# Mutating a nanobody against a Christensenella DNA-binding protein

The target is a sigma factor-like helix-turn-helix DNA-binding protein from Christensenella.

Target sequence: MRGGISVEAVEKKLYQYSGYKKRIEEQEKQIVELMDKKDVLAERMLRGRNLDIVRVMGGFASDPVFIAVQKMVDVYGAMIDAIRHELVDLYFKADEIIRLVNAAGLTDMERQYIQYRYFDGLRASQTAAKLDYSEGHARKIKNSSLLKICAVLER

Starting nanobody, numbered sequentially: QVQLVESVGGLVQPGDSLRLSCAASGPGSDLYVMAWFRQVPGKEREFVSHILGIVLTGYADSVEGRFTISRDSAKRTVYLQMNTLAPEDTAAYYCAATQKVGGITTSPEDYDSWGQGTLVTVSS

Predicted starting complex, target first:
């Protein structure tokens, strides 16, 4: 449907990519930290109690310290699982945008413009400088690339 | 085109460990999935392990628990730590990469870029 897709809607979608990428990086750092905390806690549970000597289920299950540590390991595990699900979703959303751009038949210059302007978040003048073009020429590249991406969405 | 360069493999004894690395360079370094495959002569290329980002990992049943895939925080290099190696692990190991997301894939045809391969031999 021609009337449902505007250049501004395409620009908004392209800007979302950098937000997804930033969120992915933040969550990957958080999950690594949680995995480290969970591993340290689990190791301390086994080592600090010398549990290799006694394998009585009732004994470990009734120990208040063991129960408290086990609950913390389970909390970290649940937090890790929640972040993994969100990461998968963020990667799908980022990939959707990359597939859109790849389907547009952009020239190398147009693809570099999208990279600098929208994915790297450079301002229009910085993008033109990186491409070694006048701002007027870079604007023509911008407009051509956005129209090509619009055409993919209207298919 | 992204270029993939694997580390040198080796000849090891059963029970030994070996670590492979694969460095990505060139345009499109924003790779979402990196993977390891292996091939024994006369057989099809076999999935070993893959990683999406730095934490979303998967393994073939034959290597789970013995092999660990990891990736540096810059997402430029993937590693395969191979522990408790056995003669059946003898193969040419290949690094692969793709930007296709949609779940971690085990099919070689879904990967866009491939390394040259590196030989790992576990003596019998």
């Amino acid at each position: 449907m021609r009337g449902g897709i505007s250049v501004e809607a395409v620009e908004k979608k392209l800007y979302q990519y950098s937000g997804y990428k930033k969120r992915i990086e933040e969550q990957e750092k958080q999950i690594v930290e949680l995995m480290d905390k969970k591993d340290v806690l689990a190791e301390r549970m086994l080592r600090g109690r010398n549990l290799d000597i006694v394998r009585v289920m009732g004994g470990f299950a009734s120990d208040p310290v063991f129960i408290a540590v086990q609950k913390m390991v389970d909390v970290y595990g649940a937090m890790i699982d929640a972040i993994r699900h969100e990461l998968v979703d963020l990667y799908f959303k980022a990939d959707e945008i990359i597939r859109l751009v790849n389907a547009a038949g952009l020239t190398d210059m147009e693809r570099q413009y999208i990279q600098y302007r929208y994915f790297d978040g450079l301002r229009a003048s910085q993008t033109a400088a990186k491409l070694d073009y006048s701002e007027g020429h870079a604007r023509k590249i911008k407009n051509s690339s956005l129209l090509k991406i619009c055409a993919v969405l209207e298919r | 085109q992204v270029q993939l360069v694997e580390s040198v493999g080796g000849l090891v004894q059963p029970g030994d460990s070996l670590r492979l690395s694969c460095a990505a360079s060139g345009p499109g370094s924003d790779l979402y999935v990196m993977a390891w495959f292996r091939q024994v002569p006369g057989k099809e290329r076999e999935f070993v392990s893959h990683i999406l980002g730095i934490v979303l990992t998967g393994y073939a049943d034959s290597v789970e628990g013995r092999f660990t895939i990891s990736r540096d925080s810059a997402k430029r290099t993937v590693y395969l730590q191979m522990n408790t190696l056995a003669p059946e692990d003898t193969a040419a190991y290949y690094c692969a990469a793709t930007q296709k997301v949609g779940g971690i894939t085990t099919s070689p045809e879904d990967y866009d870029s491939w390394g040259q391969g590196t030989l790992v031999t576990v003596s019998s």

All structures and changes in binding here are computed predictions, not measurements.

## G to S at position 102

This candidate scores about level with the starting nanobody, which remains the working design. The binder's G102, in CDR3, only grazes target F92. Serine also brushes target D95, but its hydroxyl picks up no hydrogen bond across the interface.

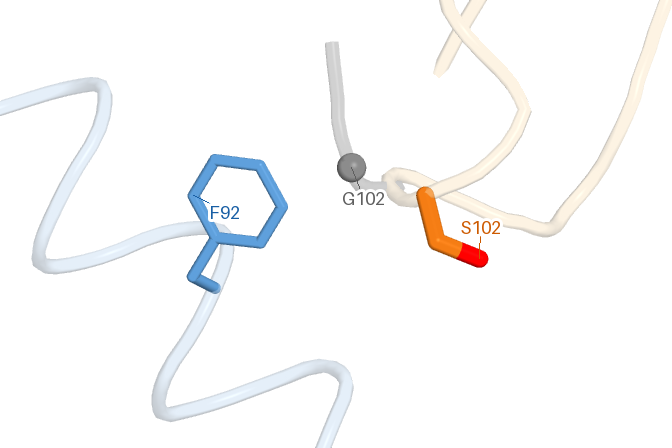
G to S at position 102, with the old residue in gray, the new one in orange and target F92 in blue. The close-ups each come from a single predicted structure, whose polar contacts are dashed; the text follows the consensus of the predictions, so the two can differ.

## L to F at position 52

The mutation scores far below the working design and is dropped. In CDR2, L52 rests against target Y91, whereas the phenylalanine version cannot be placed reliably on the target. A larger, stiffer ring may not fit beside that tyrosine.

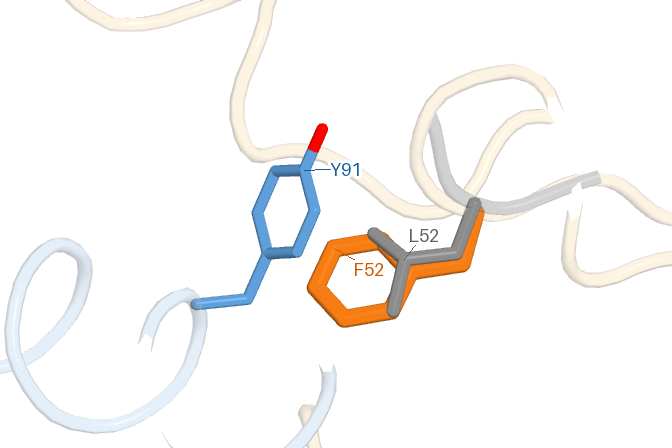
L to F at position 52, beside target Y91.

## D to F at position 30, L to M at 52, V to Q at 55, G to F at 103

Together these score far below the working design, and none is kept. The binder's D30, in CDR1, normally forms a salt bridge with target K21 and a hydrogen bond to Y17, which a phenylalanine side chain cannot do. Binder L52 and V55 lie against target Y91 and I31 respectively, while G103 skims target F92. No dependable model of the new complex emerges, and no single mutation can be blamed.

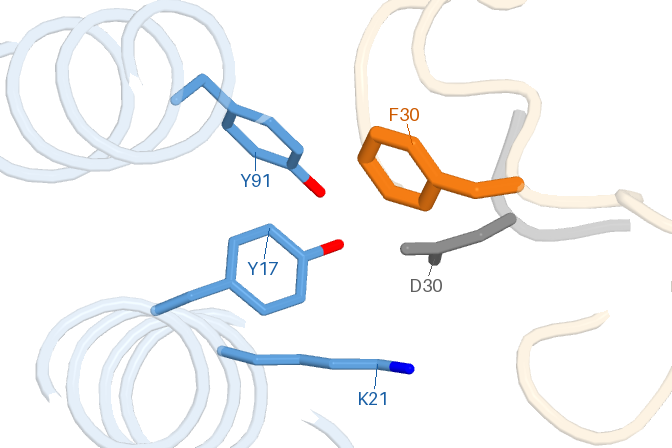
D to F at position 30, overlaid on the earlier pose with target Y17, K21 and Y91.

## V to P at position 101

Proline scores above the working design and is carried forward. Valine at this CDR3 position touches target Y91, F92 and D95, and proline keeps only F92. The contacts therefore don't explain the gain, though a change in the loop's preferred shape might.

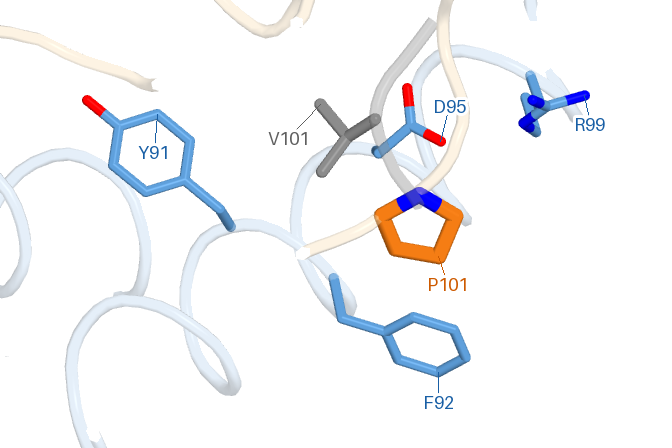
V to P at position 101, among target Y91, F92, D95 and R99.

## G to F at position 28, L to M at 31, K to P at 100, P to G at 101

This candidate scores far above the working design and takes its place, with all four mutations retained.

In CDR1, G28 hardly reaches target I98, but F28 settles against target Y17, I98, V101 and F119, a largely hydrophobic patch well suited to an aromatic ring. Binder M31 keeps leucine's contacts with target Y91 and I98, and trades A94 and D95 for K21.

In CDR3, K100 makes only glancing contact with target R99, another positive residue, whereas P100 sits against target F92 and D95. G101 gives up proline's packing on F92 and hydrogen bonds to D95 through its backbone. Elsewhere, binder L56 gains packing on target V88 and Y91, and binder Q99 loses a backbone hydrogen bond to target R99. Several of these changes could help, but their contributions cannot be separated.

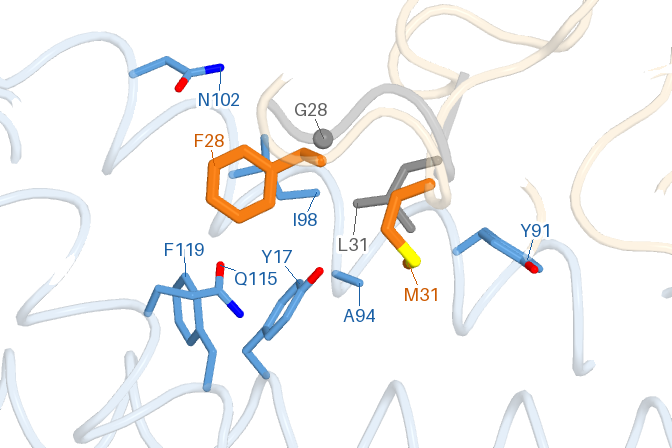
L to M at position 31 and G to F at position 28, with target residues including Y17, Y91, I98 and F119.

## D to Q at position 30

Glutamine scores far below the working design, so aspartate stays. The salt bridge from binder D30 to target K21 disappears, Q30 finds no lasting partner, and the nanobody sits differently on the target. This suggests that the charge pair helps hold the binder in position.

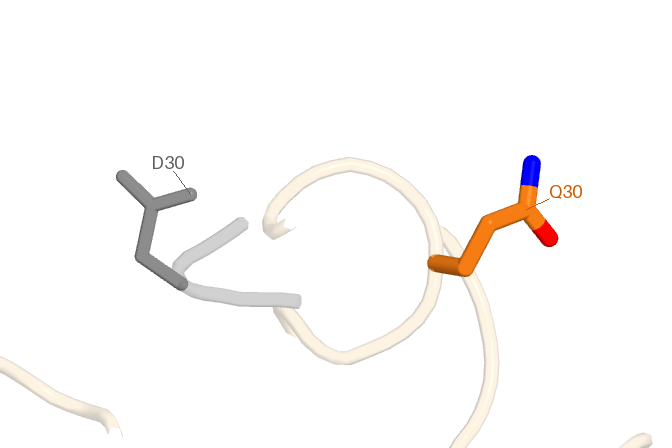
D to Q at position 30, with the old binder overlaid on the new pose and no target residue near enough to draw.

## G to L at position 101

Scoring far below the working design, this candidate is discarded. Leucine leans on target R99 but lacks glycine's backbone hydrogen bond to target D95. The effect reaches CDR1 too: although M31 gains target A94, F28 comes away from target I98, V101 and F119. The new packing apparently cannot make up for those losses.

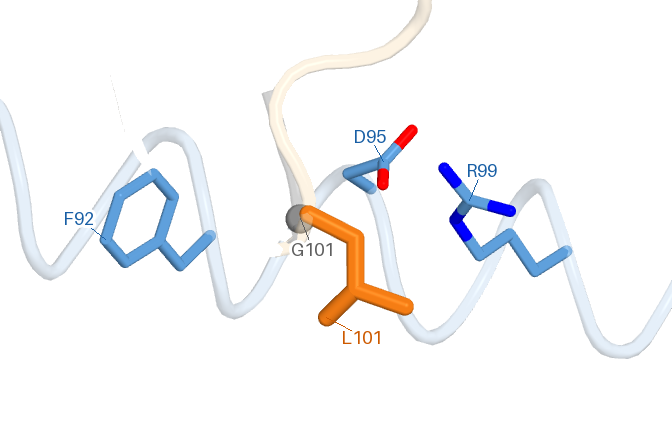
G to L at position 101, near target F92, D95 and R99.

## Q to Y at position 99

Tyrosine scores roughly even with the working design and is not adopted. Binder Q99 hydrogen bonds to target D95 and lies against D95 and R99. Y99 instead lies against target I98 and R99, and both it and binder Y32 hydrogen bond to target N102. Meanwhile binder L56 loses target L87 and V88, and binder P100 loses target F92. The gains and losses seem to cancel.

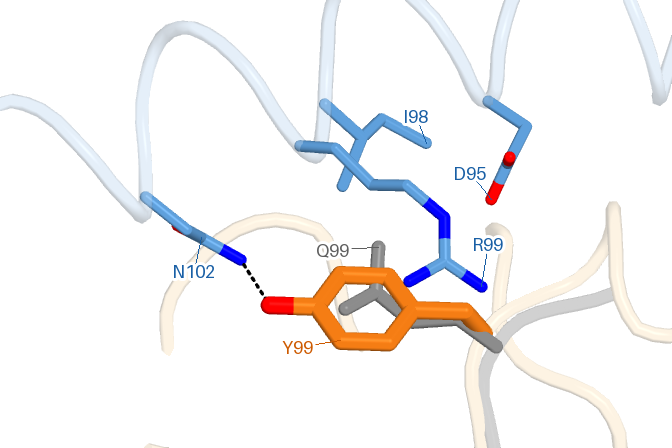
Q to Y at position 99, with target D95, I98, R99 and N102.

## G to D at position 53, I to V at 54, L to I at 56, G to T at 101

The set scores far below the working design and is left behind. Beforehand, binder G53 grazes target E28 and Y91, and binder I54 meets E28 through packing and a backbone hydrogen bond. Binder L56 covers target R84, L87, V88 and Y91, and G101 bonds to target D95. The candidate's placement is too uncertain to read new contacts from. Repulsion between the new aspartate and target E28 is one possible cause.

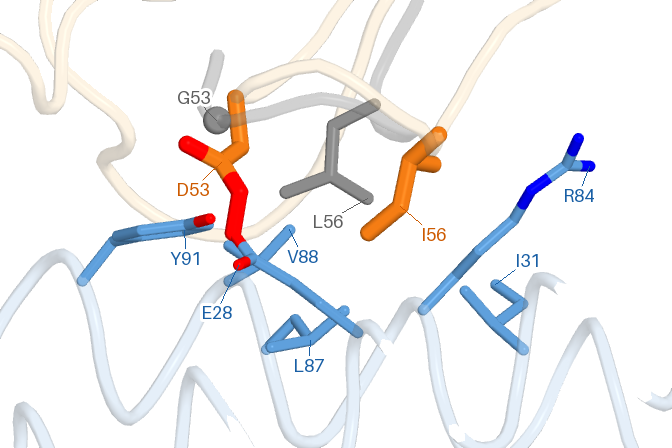
L to I at position 56 and G to D at position 53, with target E28, I31, R84, L87, V88 and Y91.

## D to E at position 30

This mutation scores far below the working design, and D30 is again retained. Glutamate has the same charge, yet it only brushes target K21, where aspartate forms a salt bridge. Binder F28 also loses target I98, V101 and F119. Taken with the glutamine result, this suggests that charge alone is insufficient and that one extra methylene can unsettle CDR1.

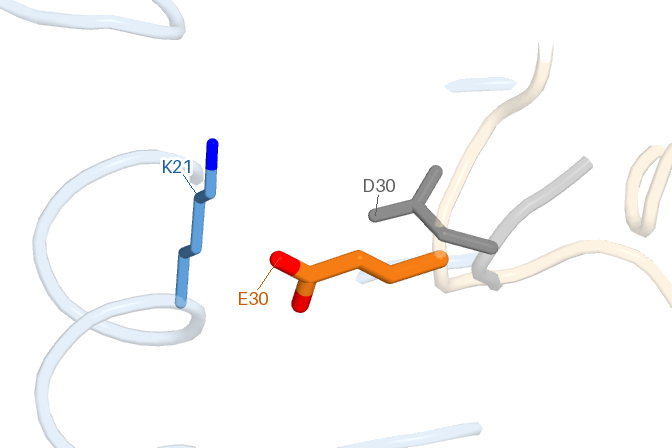
D to E at position 30, next to target K21.

## F to G at position 28, M to T at 31, P to R at 100, G to V at 101

These mutations score far below the working design and are rejected. Without its ring, binder position 28 has no stable contact with the target. T31 merely skims target Y17 and K21, giving up methionine's packing, and R100 exchanges proline's hold on target F92 and D95 for a faint touch on R99. Binder V101 rests on target Y91 and D95, but both it and binder Q99 lack the earlier hydrogen bonds to D95. Losses in both loops probably contribute.

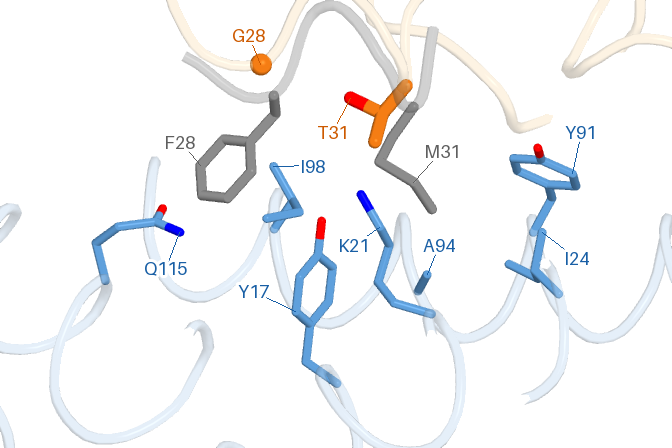
M to T at position 31 and F to G at position 28, with target residues including Y17, K21, Y91 and I98.

## G to M at position 53, L to E at 56, Q to D at 99, G to V at 103

The candidate scores far below the working design, which stays unchanged. With no trustworthy pose, the old contacts are the only guide. Glutamate would put a charge where binder L56 meets the nonpolar target L87 and V88, and aspartate would face target D95 with a like charge where Q99 offers a hydrogen bond. The two glycines scarcely touch the target, though replacing them could reshape their loops.

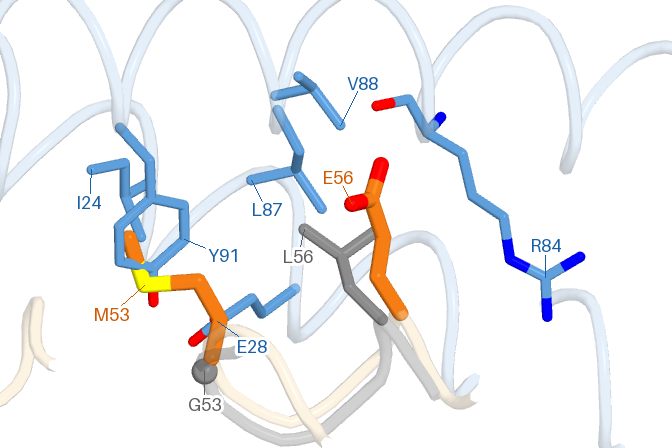
L to E at position 56 and G to M at position 53, overlaid on the earlier pose with target I24, E28, R84, L87, V88 and Y91.

## G to S at position 101

Serine scores on a par with the working design, so glycine remains. S101 preserves the backbone hydrogen bond to target D95, rests against that residue, and adds hydrogen bonds to target D95 and R99. These bring no clear benefit, perhaps because they only replace bonds to water.

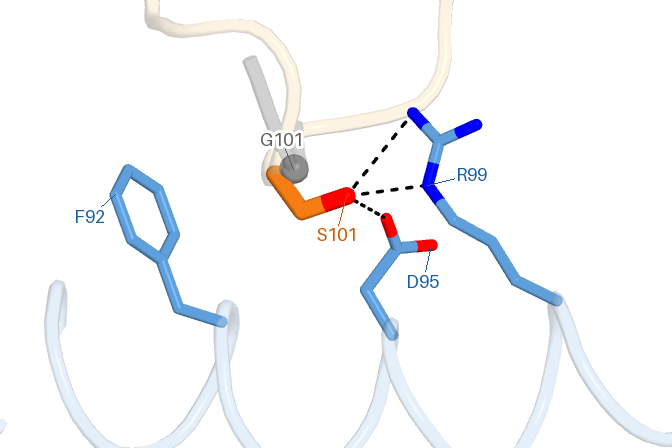
G to S at position 101, alongside target F92, D95 and R99.

## D to W at position 30, M to V at 31, I to Y at 54, L to I at 56

This combination scores far below the working design and goes no further. Tryptophan cannot form the salt bridge with target K21. The other mutations alter side chains that fit against the target: M31 at K21, Y91 and I98, I54 at E28, and L56 around L87 and V88. The prediction settles on no convincing arrangement, leaving the cause unresolved.

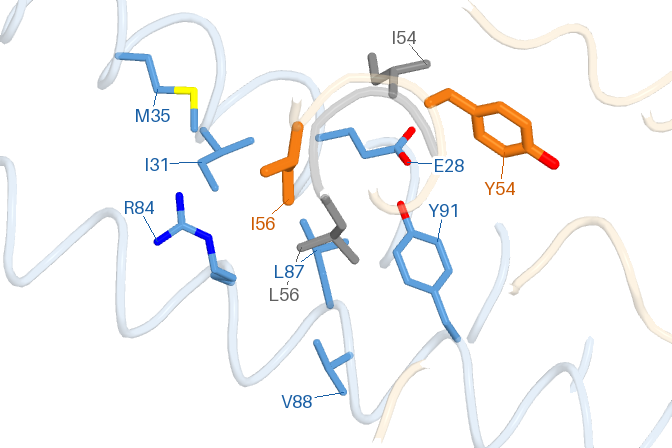
L to I at position 56 and I to Y at position 54, with target residues including E28, I31, L87, V88 and Y91.

## P to R at position 27, F to Y at 28, P to A at 100, G to Y at 101

The four together score about the same as the working design and are not taken up. Binder R27 presses against target R111, which proline only grazes, but this brings like charges together. Y28 keeps target I98 and F119 while losing Y17 and V101, and A100 preserves the contacts with target F92 and D95. Binder Y101 retains the backbone hydrogen bond to D95 and adds packing on target D95, E96 and R99. A large residue can evidently fit at 101, at least in this company.

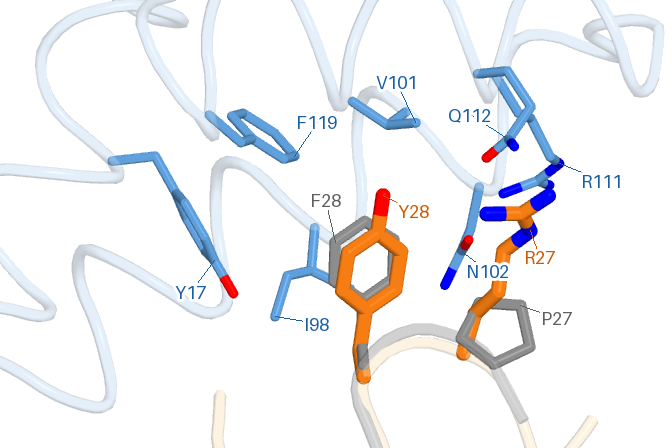
F to Y at position 28 and P to R at position 27, with target residues including Y17, I98, V101, R111 and F119.

## The final design and what the target favors

The best design overall scores far above the start and has a confidently predicted interface. It carries G to F at position 28, L to M at 31, K to P at 100 and V to G at 101.

Final sequence: QVQLVESVGGLVQPGDSLRLSCAASGPFSDMYVMAWFRQVPGKEREFVSHILGIVLTGYADSVEGRFTISRDSAKRTVYLQMNTLAPEDTAAYYCAATQPGGGITTSPEDYDSWGQGTLVTVSS

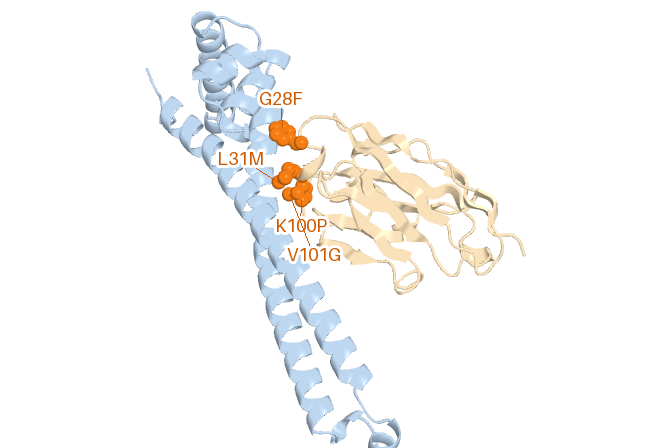
The final complex, with the target in pale blue, the binder in pale orange and the side chains changed from the start as orange spheres.

In CDR1, the predictions favor an aromatic ring at 28 against target I98 and F119, and a hydrophobic residue such as methionine at 31, though neither is tested alone. Single mutations give firmer support to aspartate at 30, paired with target K21.

In CDR2, they favor keeping the aliphatic side chains: L52 on target Y91, I54 on E28, V55 on I31, and L56 around L87 and V88. The binder's framework K75 adds a salt bridge to target E28 and a hydrogen bond to Y91.

In CDR3, they favor a neutral hydrogen-bonding residue at 99, a compact one at 100, and a backbone at 101 that bonds to target D95. That bond appears to matter more than side-chain size once the other final residues are in place.

The predictions argue against glutamine or glutamate at 30, phenylalanine at 52 and leucine at 101, and more tentatively against acidic residues facing target E28, D95 or the patch around L87.